Student: Which surface of the target, the Colwellia ribonuclease E inhibitor RraB, does this 94-residue minibinder cover? Here are the sequences.

Target: MRKITLLTLVLISICGCSTKQINLEPSPFNYLKADQSLIELLIQKGSNAKKVHWVSFMVDCKSQQQVAEIISRAKVVGFDDDYIFYSEKRKLWSSSLSAYMKLNLSEISSFRAKLMPLIPSNSCETVGWGASVEM

Starting binder: DKLEELKKAIKKFLSANIKYDYSIDEADNSSDDDDDKDDIRLIIEAEVSEDDIDQLDKLEKFLKKKGVKHVWLRSSYDDDDGNYYFFIFVVVKK

Predicted complex (target, then binder):
């Protein structure tokens, strides 16, 4: 019964990425490059990077209960929550976990390092962060 | 009612100005603060390229003209596509 479904999952999981054209060792996902680019964009739009910003990290989970559990744990390590919703576009439960920090790589990376261990890898993920411009 | 009219106006604006897929959802307040029952919170999800990011300034001005009090831009950079993912929280207060 698993034939076509497992082959579909296997094709997504196995077929494309690990054995095909690319003999390059892929770099790890470059959080630092992505963070630097977003910091630079916020500065270009008028932010003063030395000012404190309300920075929100996004968390997605397959279930609302998983999001709620992550929120509870994240509050212990210094995050506040804003909203919880079901994304019709992504078919996932989503929330943001926020803290005050300046716009620099050190602070963004420090808070990401606190958040990532709280996120179950099979059913949840974090996709990024954002902030409003602070002049 | 007024919320549905606002949703329709936002959808019309996004369809005319954002070429990528978007969605509009209502958000539950996960905060411990219970004073916000009159607030209406909308989440607008869209993938927006750097070339189109100035359109979000126009969206903010449009929402302010409609009486919306709070707009936050939240995004991350997608290295593979060169697009920013935007989550715009819209708080409508009486």
């Amino acid at each position: 019964m698993r034939k076509i479904t497992l082959l579909t999952l296997v094709l997504i999981s196995i077929c494309g990425c690990s054995t095909k054209q690319i003999n390059l060792e892929p770099s790890p996902f470059n959080y630092l490059k992505a963070d630097q680019s977003l910091i630079e964009l916020l500065i270009q739009k008028g932010s003063n990077a030395k000012k404190v910003h309300w920075v929100s990290f996004m968390v997605d989970c397959k279930s609302q209960q998983q999001v709620a559990e992550i929120i509870s744990r994240a509050k212990v390590v210094g995050f506040d929550d804003d909203y919880i919703f079901y994304s019709e576009k992504r078919k996932l439960w989503s929330s943001s976990l926020s803290a005050y920090m300046k716009l620099n790589l050190s602070e963004i990376s420090s808070f990401r390092a606190k958040l990532m261990p709280l996120i179950p890898s099979n059913s949840c993920e974090t996709v990024g962060w954002g902030a409003s411009v602070e002049m | 009612d007024k919320l549905e009219e606002l949703k329709k106006a936002i959808k019309k604006f996004l369809s005319a100005n954002i070429k990528y897929d978007y969605s509009i959802d209502e958000a539950d307040n996960s905060s411990d603060d219970d004073d916000d029952k009159d607030d209406i919170r909308l989440i607008i999800e869209a993938e927006v390229s750097e070339d189109d990011i100035d359109q979000l300034d126009k969206l903010e001005k449009f929402l302010k003209k409609k009486g919306v009090k709070h707009v936050w831009l939240r995004s991350s950079y997608d290295d593979d596509d060169g697009n920013y993912y935007f989550f715009i929280f819209v708080v409508v207060k009486k």

Tutor: It covers a group of strands and part of a neighboring helix. A binder loop forms backbone hydrogen bonds with the target's Asp82 and Ile84, binder side chains rest against the target's Tyr83 and Phe85, and salt bridges reach the target's Lys45, Asp82 and Arg90. All structures and outcomes here are computed predictions, not assay measurements. Every substitution is made in the binder, on the running best.

Student: Is glutamate 45 to threonine bad news for binding?

Tutor: No, the predicted news is neutral, so Glu45 stays. In the binder's second strand, it lies against the target's Phe85, hydrogen-bonds to Ser87 and forms a salt bridge with Arg90. The shorter, uncharged threonine loses all of that. The contacts don't explain why this costs so little.

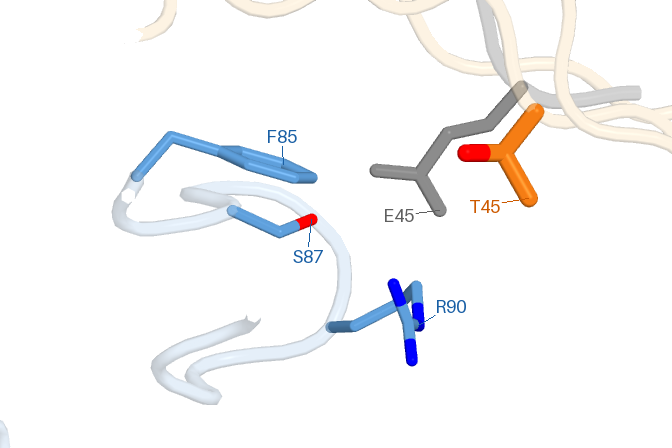
Glutamate 45 to threonine near the target's Phe85, Ser87 and Arg90, with the old side chain gray, the new one orange and target residues blue. Dashes in these pictures mark polar contacts in a single prediction; the discussion ignores those that don't recur across predictions.

Student: Is serine 30 to threonine, together with tyrosine 77 to lysine, an upgrade?

Tutor: Yes, a predicted upgrade, and both enter the running best. Both sit in loops. Threonine adds a methyl group while keeping serine's hydrogen bonds to the target's Asp81, Asp82 and Tyr83 and its contact with Tyr83 and Ile84. Position 77 trades a faint touch on the target's Ala34 for one on Val127. The contacts offer no clear cause, and neither substitution can take the credit alone.

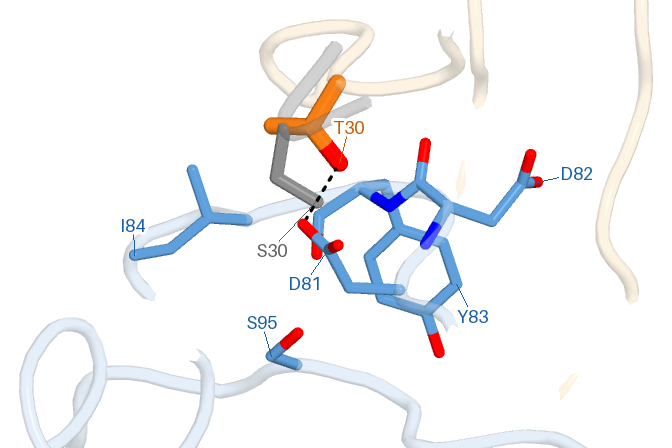
Serine 30 to threonine beside the target's Asp81, Asp82, Tyr83 and Ile84.

Student: Does aspartate 79 to leucine give better affinity than the running best has?

Tutor: No, about equal predicted affinity, so it is dropped. Neither residue keeps hold of the target from this loop, so the hydrophobic leucine presumably finds nothing there to bury itself against.

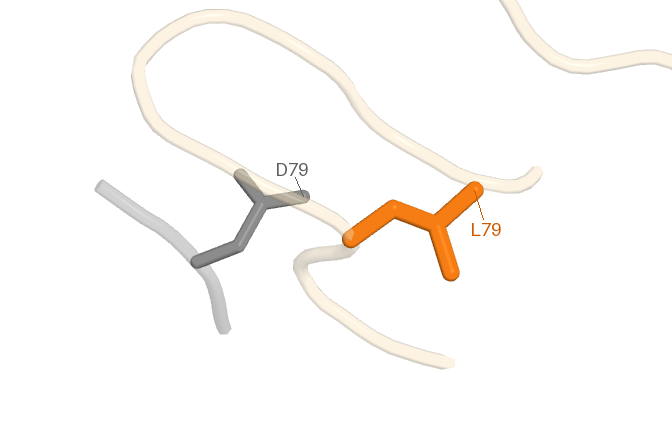
Aspartate 79 to leucine, with the old binder overlaid on the new pose and no target residue close enough to show.

Student: How would you describe the impact of tryptophan 72 to arginine?

Tutor: Negative, according to the prediction, so Trp72 stays. From the binder's third strand, tryptophan rests against the target's Ser132, whereas arginine forms a salt bridge with Asp82. An exposed charge pair competes with water and may be poor compensation for a broad aromatic ring.

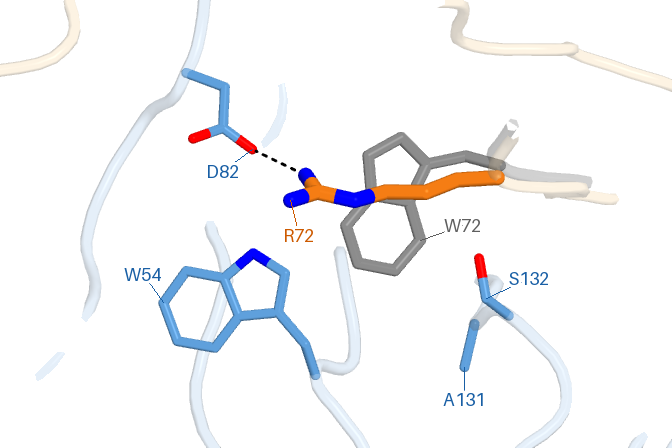
Tryptophan 72 to arginine among the target's Trp54, Asp82, Ala131 and Ser132.

Student: Does tyrosine 22 to phenylalanine weaken the interaction?

Tutor: No, the modelled interaction is essentially unaffected, and Tyr22 remains. This removes a hydroxyl from a loop residue that has no lasting target contact either way. A salt bridge appears between the binder's Lys77 and the target's Glu125, without evident benefit.

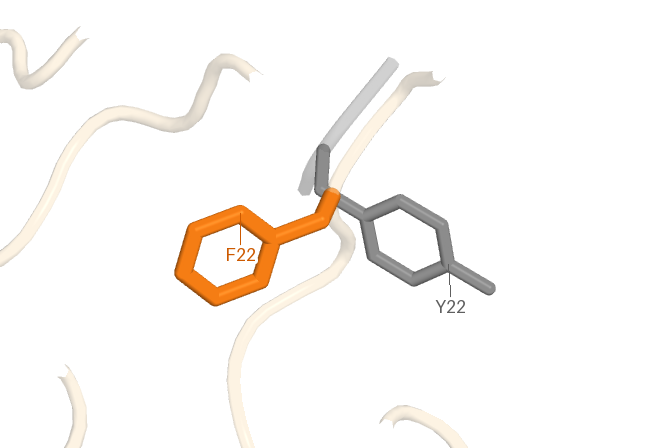
Tyrosine 22 to phenylalanine, with no target residue near enough to draw.

Student: Is arginine 41 to valine bad news?

Tutor: Yes, predicted binding suffers, so Arg41 is kept. Both residues meet the target's Tyr83 from the second strand. With valine, however, the binder's Thr30 and Ile43 stop packing against that ring, and its Asp25 leaves the target's Phe85. The long arginine may help organize the whole patch.

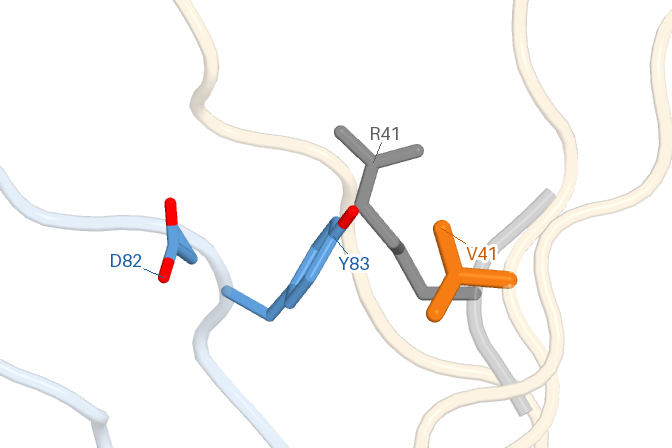
Arginine 41 to valine next to the target's Asp82 and Tyr83.

Student: Is tyrosine 84 to valine an upgrade?

Tutor: No, more of a predicted sidegrade, and it is set aside. This fourth-strand tyrosine only grazes the target's helical Ser37 and Leu41, and the smaller valine loses touch. Such glancing contact apparently contributes little.

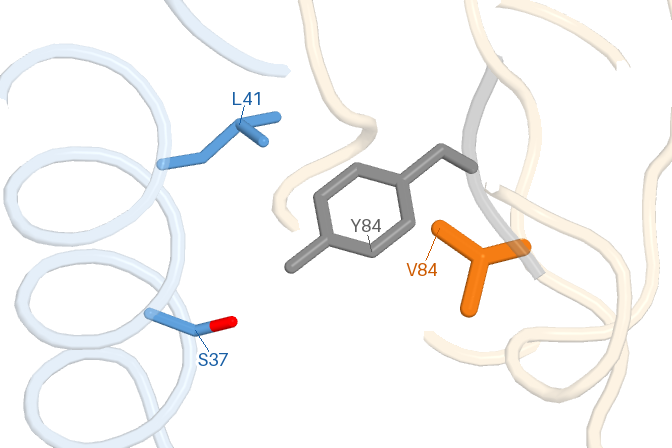
Tyrosine 84 to valine near the target's Ser37 and Leu41.

Student: Does serine 76 to alanine give better affinity than the running best?

Tutor: No, computed affinity is about equal, so Ser76 remains. In this loop, serine sits against the target's Leu38, while alanine just brushes Val127. The hydroxyl seems dispensable here.

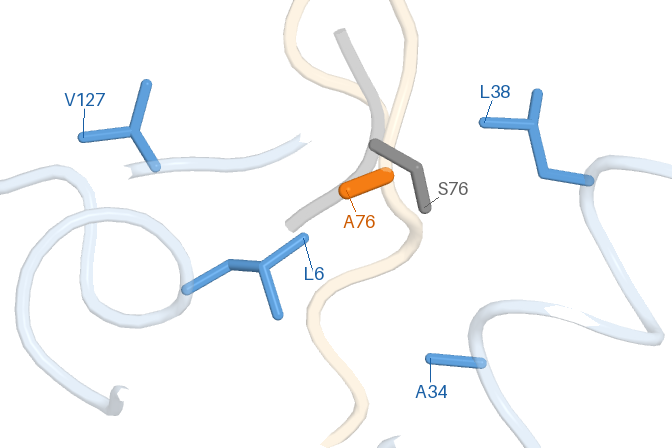
Serine 76 to alanine with the target's Leu6, Ala34, Leu38 and Val127.

Student: What is the impact of aspartate 80 to glutamate?

Tutor: Negligible, by the prediction, and the running best stands. The side chain grows by one carbon and keeps its charge, but neither version of this loop residue steadily engages the target.

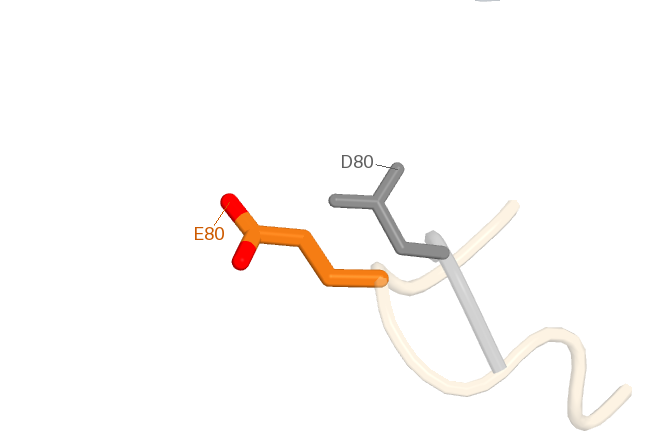
Aspartate 80 to glutamate, with the old binder superimposed on the new pose and no target residue in drawing range.

Student: Does alanine 27 to methionine, with serine 75 to threonine, weaken the interaction?

Tutor: Yes, the modelled interaction weakens, and neither is kept. The loop's Ala27 nestles against the target's Tyr83 and Phe85, and methionine also reaches Ile84. On the third strand, Ser75 meets the target's Met58, whereas threonine only skims Leu38, Val127 and Gly128. The binder also loses Asp28's hydrogen bond to the target's Ile84, Thr30's to the Tyr83 backbone, and Asp25's contact with Phe85. Added bulk may dislodge the loop, but either substitution could be responsible.

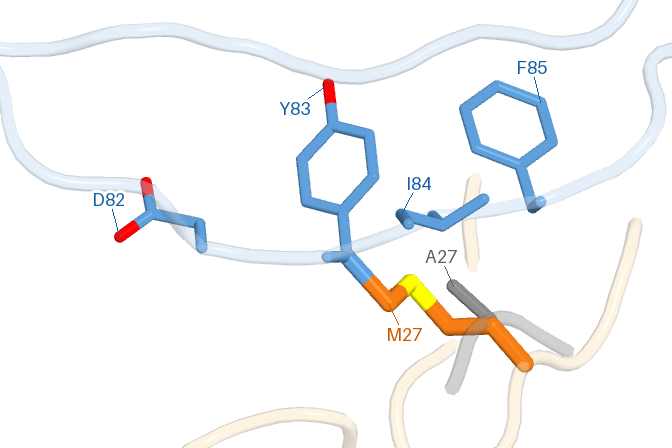
Alanine 27 to methionine beside the target's Asp82, Tyr83, Ile84 and Phe85.

Student: Is phenylalanine 89 to methionine bad news?

Tutor: No, it's neutral in the prediction, so Phe89 stays. From the fourth strand, phenylalanine contacts the target's Asp82 and Tyr83, and methionine retains Tyr83. A flexible hydrophobic chain seems an adequate stand-in for the ring.

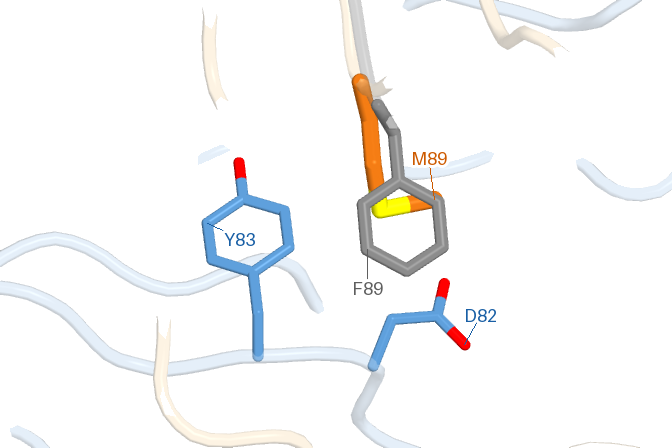
Phenylalanine 89 to methionine by the target's Asp82 and Tyr83.

Student: Is aspartate 25 to glutamate, plus aspartate 28 to valine, an upgrade?

Tutor: No, the pair is a predicted sidegrade and isn't carried forward. In the first strand, glutamate leans on the target's Phe85 as aspartate does. In the following loop, position 28 keeps its hydrogen bond to the target's Ile84. That bond joins two backbones, so it can survive a very different side chain.

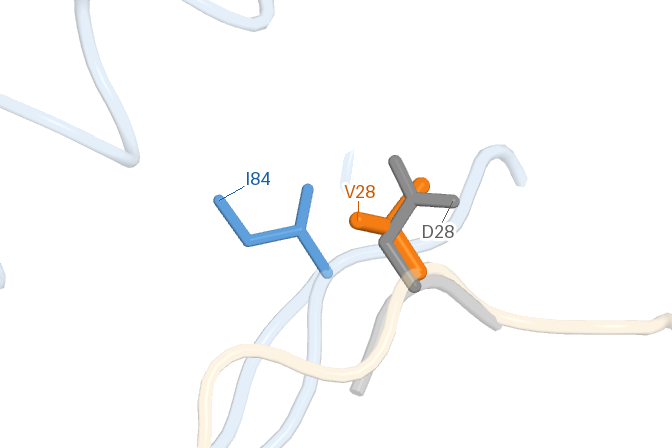
Aspartate 28 to valine alongside the target's Ile84.

Student: Does serine 31 to lysine give better affinity than the running best?

Tutor: No, poorer predicted affinity, so Ser31 remains. This loop serine lightly touches the target's Asp81 and Asp82, and lysine adds only a faint contact with the target's Asp80. Despite the opposite charges, it forms no salt bridge with them. The contacts leave the decline unexplained.

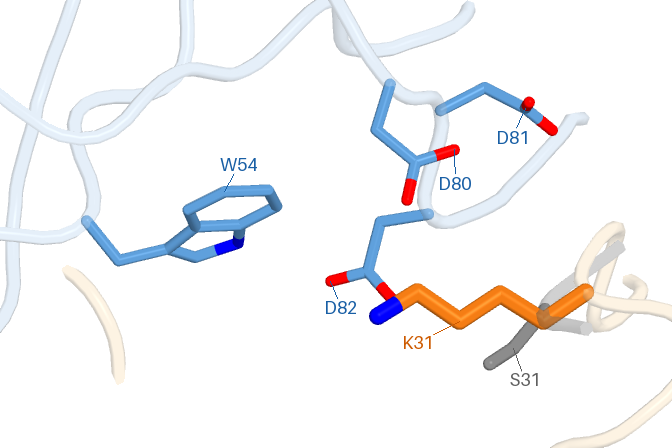
Serine 31 to lysine near the target's Trp54, Asp80, Asp81 and Asp82.

Student: How would you describe the impact of lysine 77 to alanine?

Tutor: Negligible, the prediction suggests, and Lys77 stays. Lysine grazes the target's Val127, while alanine grazes Phe29 and Ala34. Neither length nor charge seems necessary, so round two's gain may owe more to Thr30 or to removing the tyrosine.

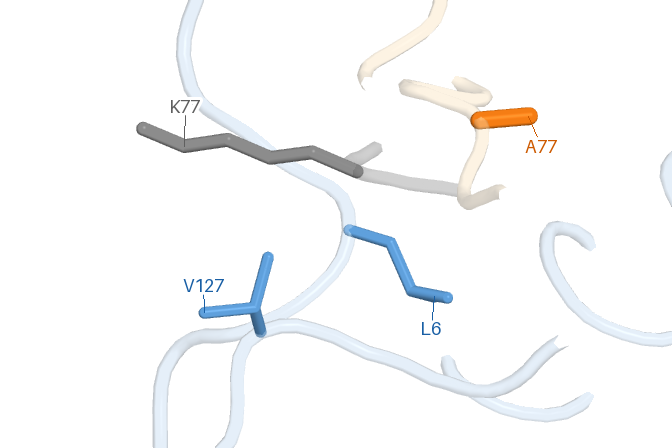
Lysine 77 to alanine with the target's Leu6 and Val127.

Student: Does leucine 73 to glycine weaken the interaction?

Tutor: No, the modelled interaction tightens, and Gly73 joins the running best. This third-strand leucine hardly touches the target's Gly130, and glycine makes only light contact with Trp129 and Gly130. The gains lie elsewhere: the binder's Val71 now meets the target's Gly130, its Trp72 meets Lys45, and its Ser23 meets Lys89. Removing the side chain may give the strand room or flexibility to settle against the target.

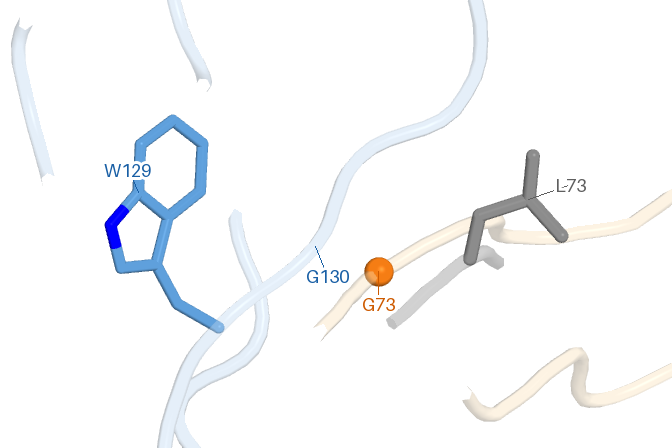
Leucine 73 to glycine by the target's Trp129 and Gly130, with the old binder overlaid on the new pose.

Student: Is serine 75 to threonine, on its own, bad news?

Tutor: Yes, binding is predicted to suffer, so Ser75 is retained. Serine here brushes the target's Val127 and Gly128. Threonine presses against the target's Leu38, while the binder's Trp72 loses Leu38 and Leu41 and its Ser23 loses Lys89. The extra methyl may displace the better-placed tryptophan. It could also have hurt in round ten, though that binder still had Leu73.

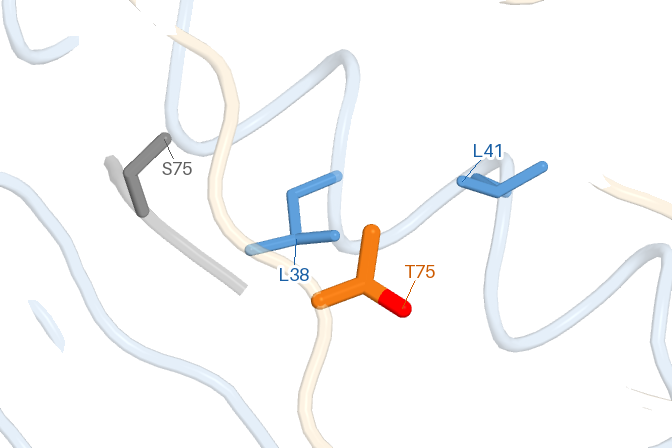
Serine 75 to threonine near the target's Leu38 and Leu41, with the old binder superimposed on the new pose.

Student: Is isoleucine 43 to methionine, with lysine 77 to leucine, an upgrade?

Tutor: No, a predicted downgrade, and both are discarded. On the second strand, methionine keeps isoleucine's contacts with the target's Tyr83 and Phe85. Lys77 has no firm partner in the running best, and leucine merely skims the target's Phe29. Meanwhile the binder's Asp32 loses its salt bridge with the target's Lys75, its Trp72 leaves Leu38, and its Ser76 leaves Tyr31. The fit seems to loosen widely, but the blame can't be divided.

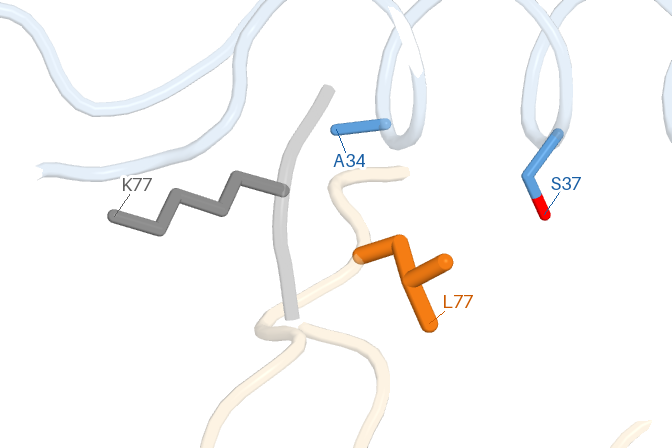
Lysine 77 to leucine near the target's Ala34 and Ser37, with the old binder overlaid on the new pose.

Student: Does aspartate 25 to glutamine give better affinity than the running best?

Tutor: Yes, better predicted affinity, and it is kept. Glutamine preserves aspartate's contact with the target's Phe85, adds one with Glu88, and hydrogen-bonds to the backbone of Tyr86 and Glu88. The equally long glutamate makes no such bonds in round twelve, albeit in a different background. The amide probably matters, since it can donate hydrogen bonds and brings no negative charge toward Glu88.

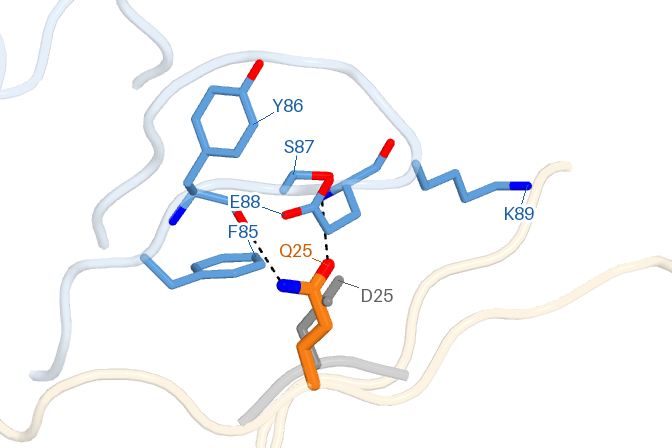
Aspartate 25 to glutamine beside the target's Phe85, Tyr86, Ser87, Glu88 and Lys89.

Student: Which design is best overall?

Tutor: That one, carrying Gln25, Thr30, Gly73 and Lys77. It is predicted to bind far better than the start, with a confidently modelled interface.

Final binder: DKLEELKKAIKKFLSANIKYDYSIQEADNTSDDDDDKDDIRLIIEAEVSEDDIDQLDKLEKFLKKKGVKHVWGRSSKDDDDGNYYFFIFVVVKK

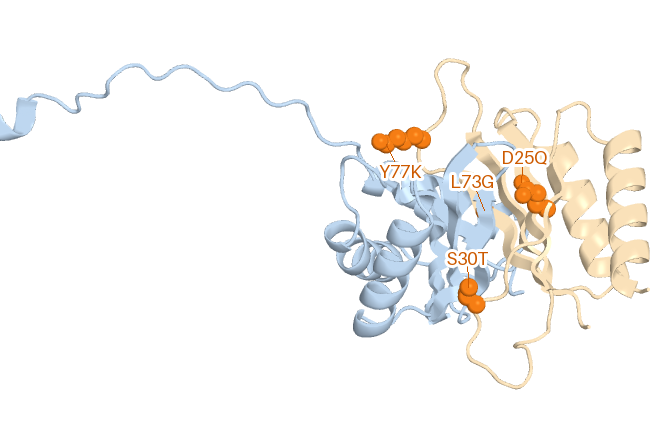
The final complex, with the target pale blue, the binder pale orange and side chains that differ from the start as orange spheres.

Student: So what does this target want from a binder?

Tutor: The predictions favor a close fit along two target strands. On one, the target's Tyr83 and Phe85 are covered by the binder's small Ala27, hydrophobic Ile43 and long Arg41, with phenylalanine or methionine at 89. The binder's Asp28 and Thr30 supply backbone bonds, Thr30 offers a hydroxyl, and the Gln25 amide reaches the target's backbone.

On the other, the binder's Trp72, Arg74 and Ser76 pair backbone to backbone with the target's Ala131, Trp129 and Val127. The predictions favor glycine at binder position 73, a small serine at 75, and a large aromatic at 72 to lie against the target's Leu38, Leu41, Leu42 and Lys45. The binder's aromatic Tyr85 and Phe87 cover the target's Met58.

They disfavor arginine at 72, valine at 41, lysine at 31 and threonine at 75, as well as the two paired substitutions that bring methionine to 27 or 43. Changes at 22, 79, 80 and 84 make little predicted difference. Above all, they discourage gaining one salt bridge or contact at the expense of the surrounding packing.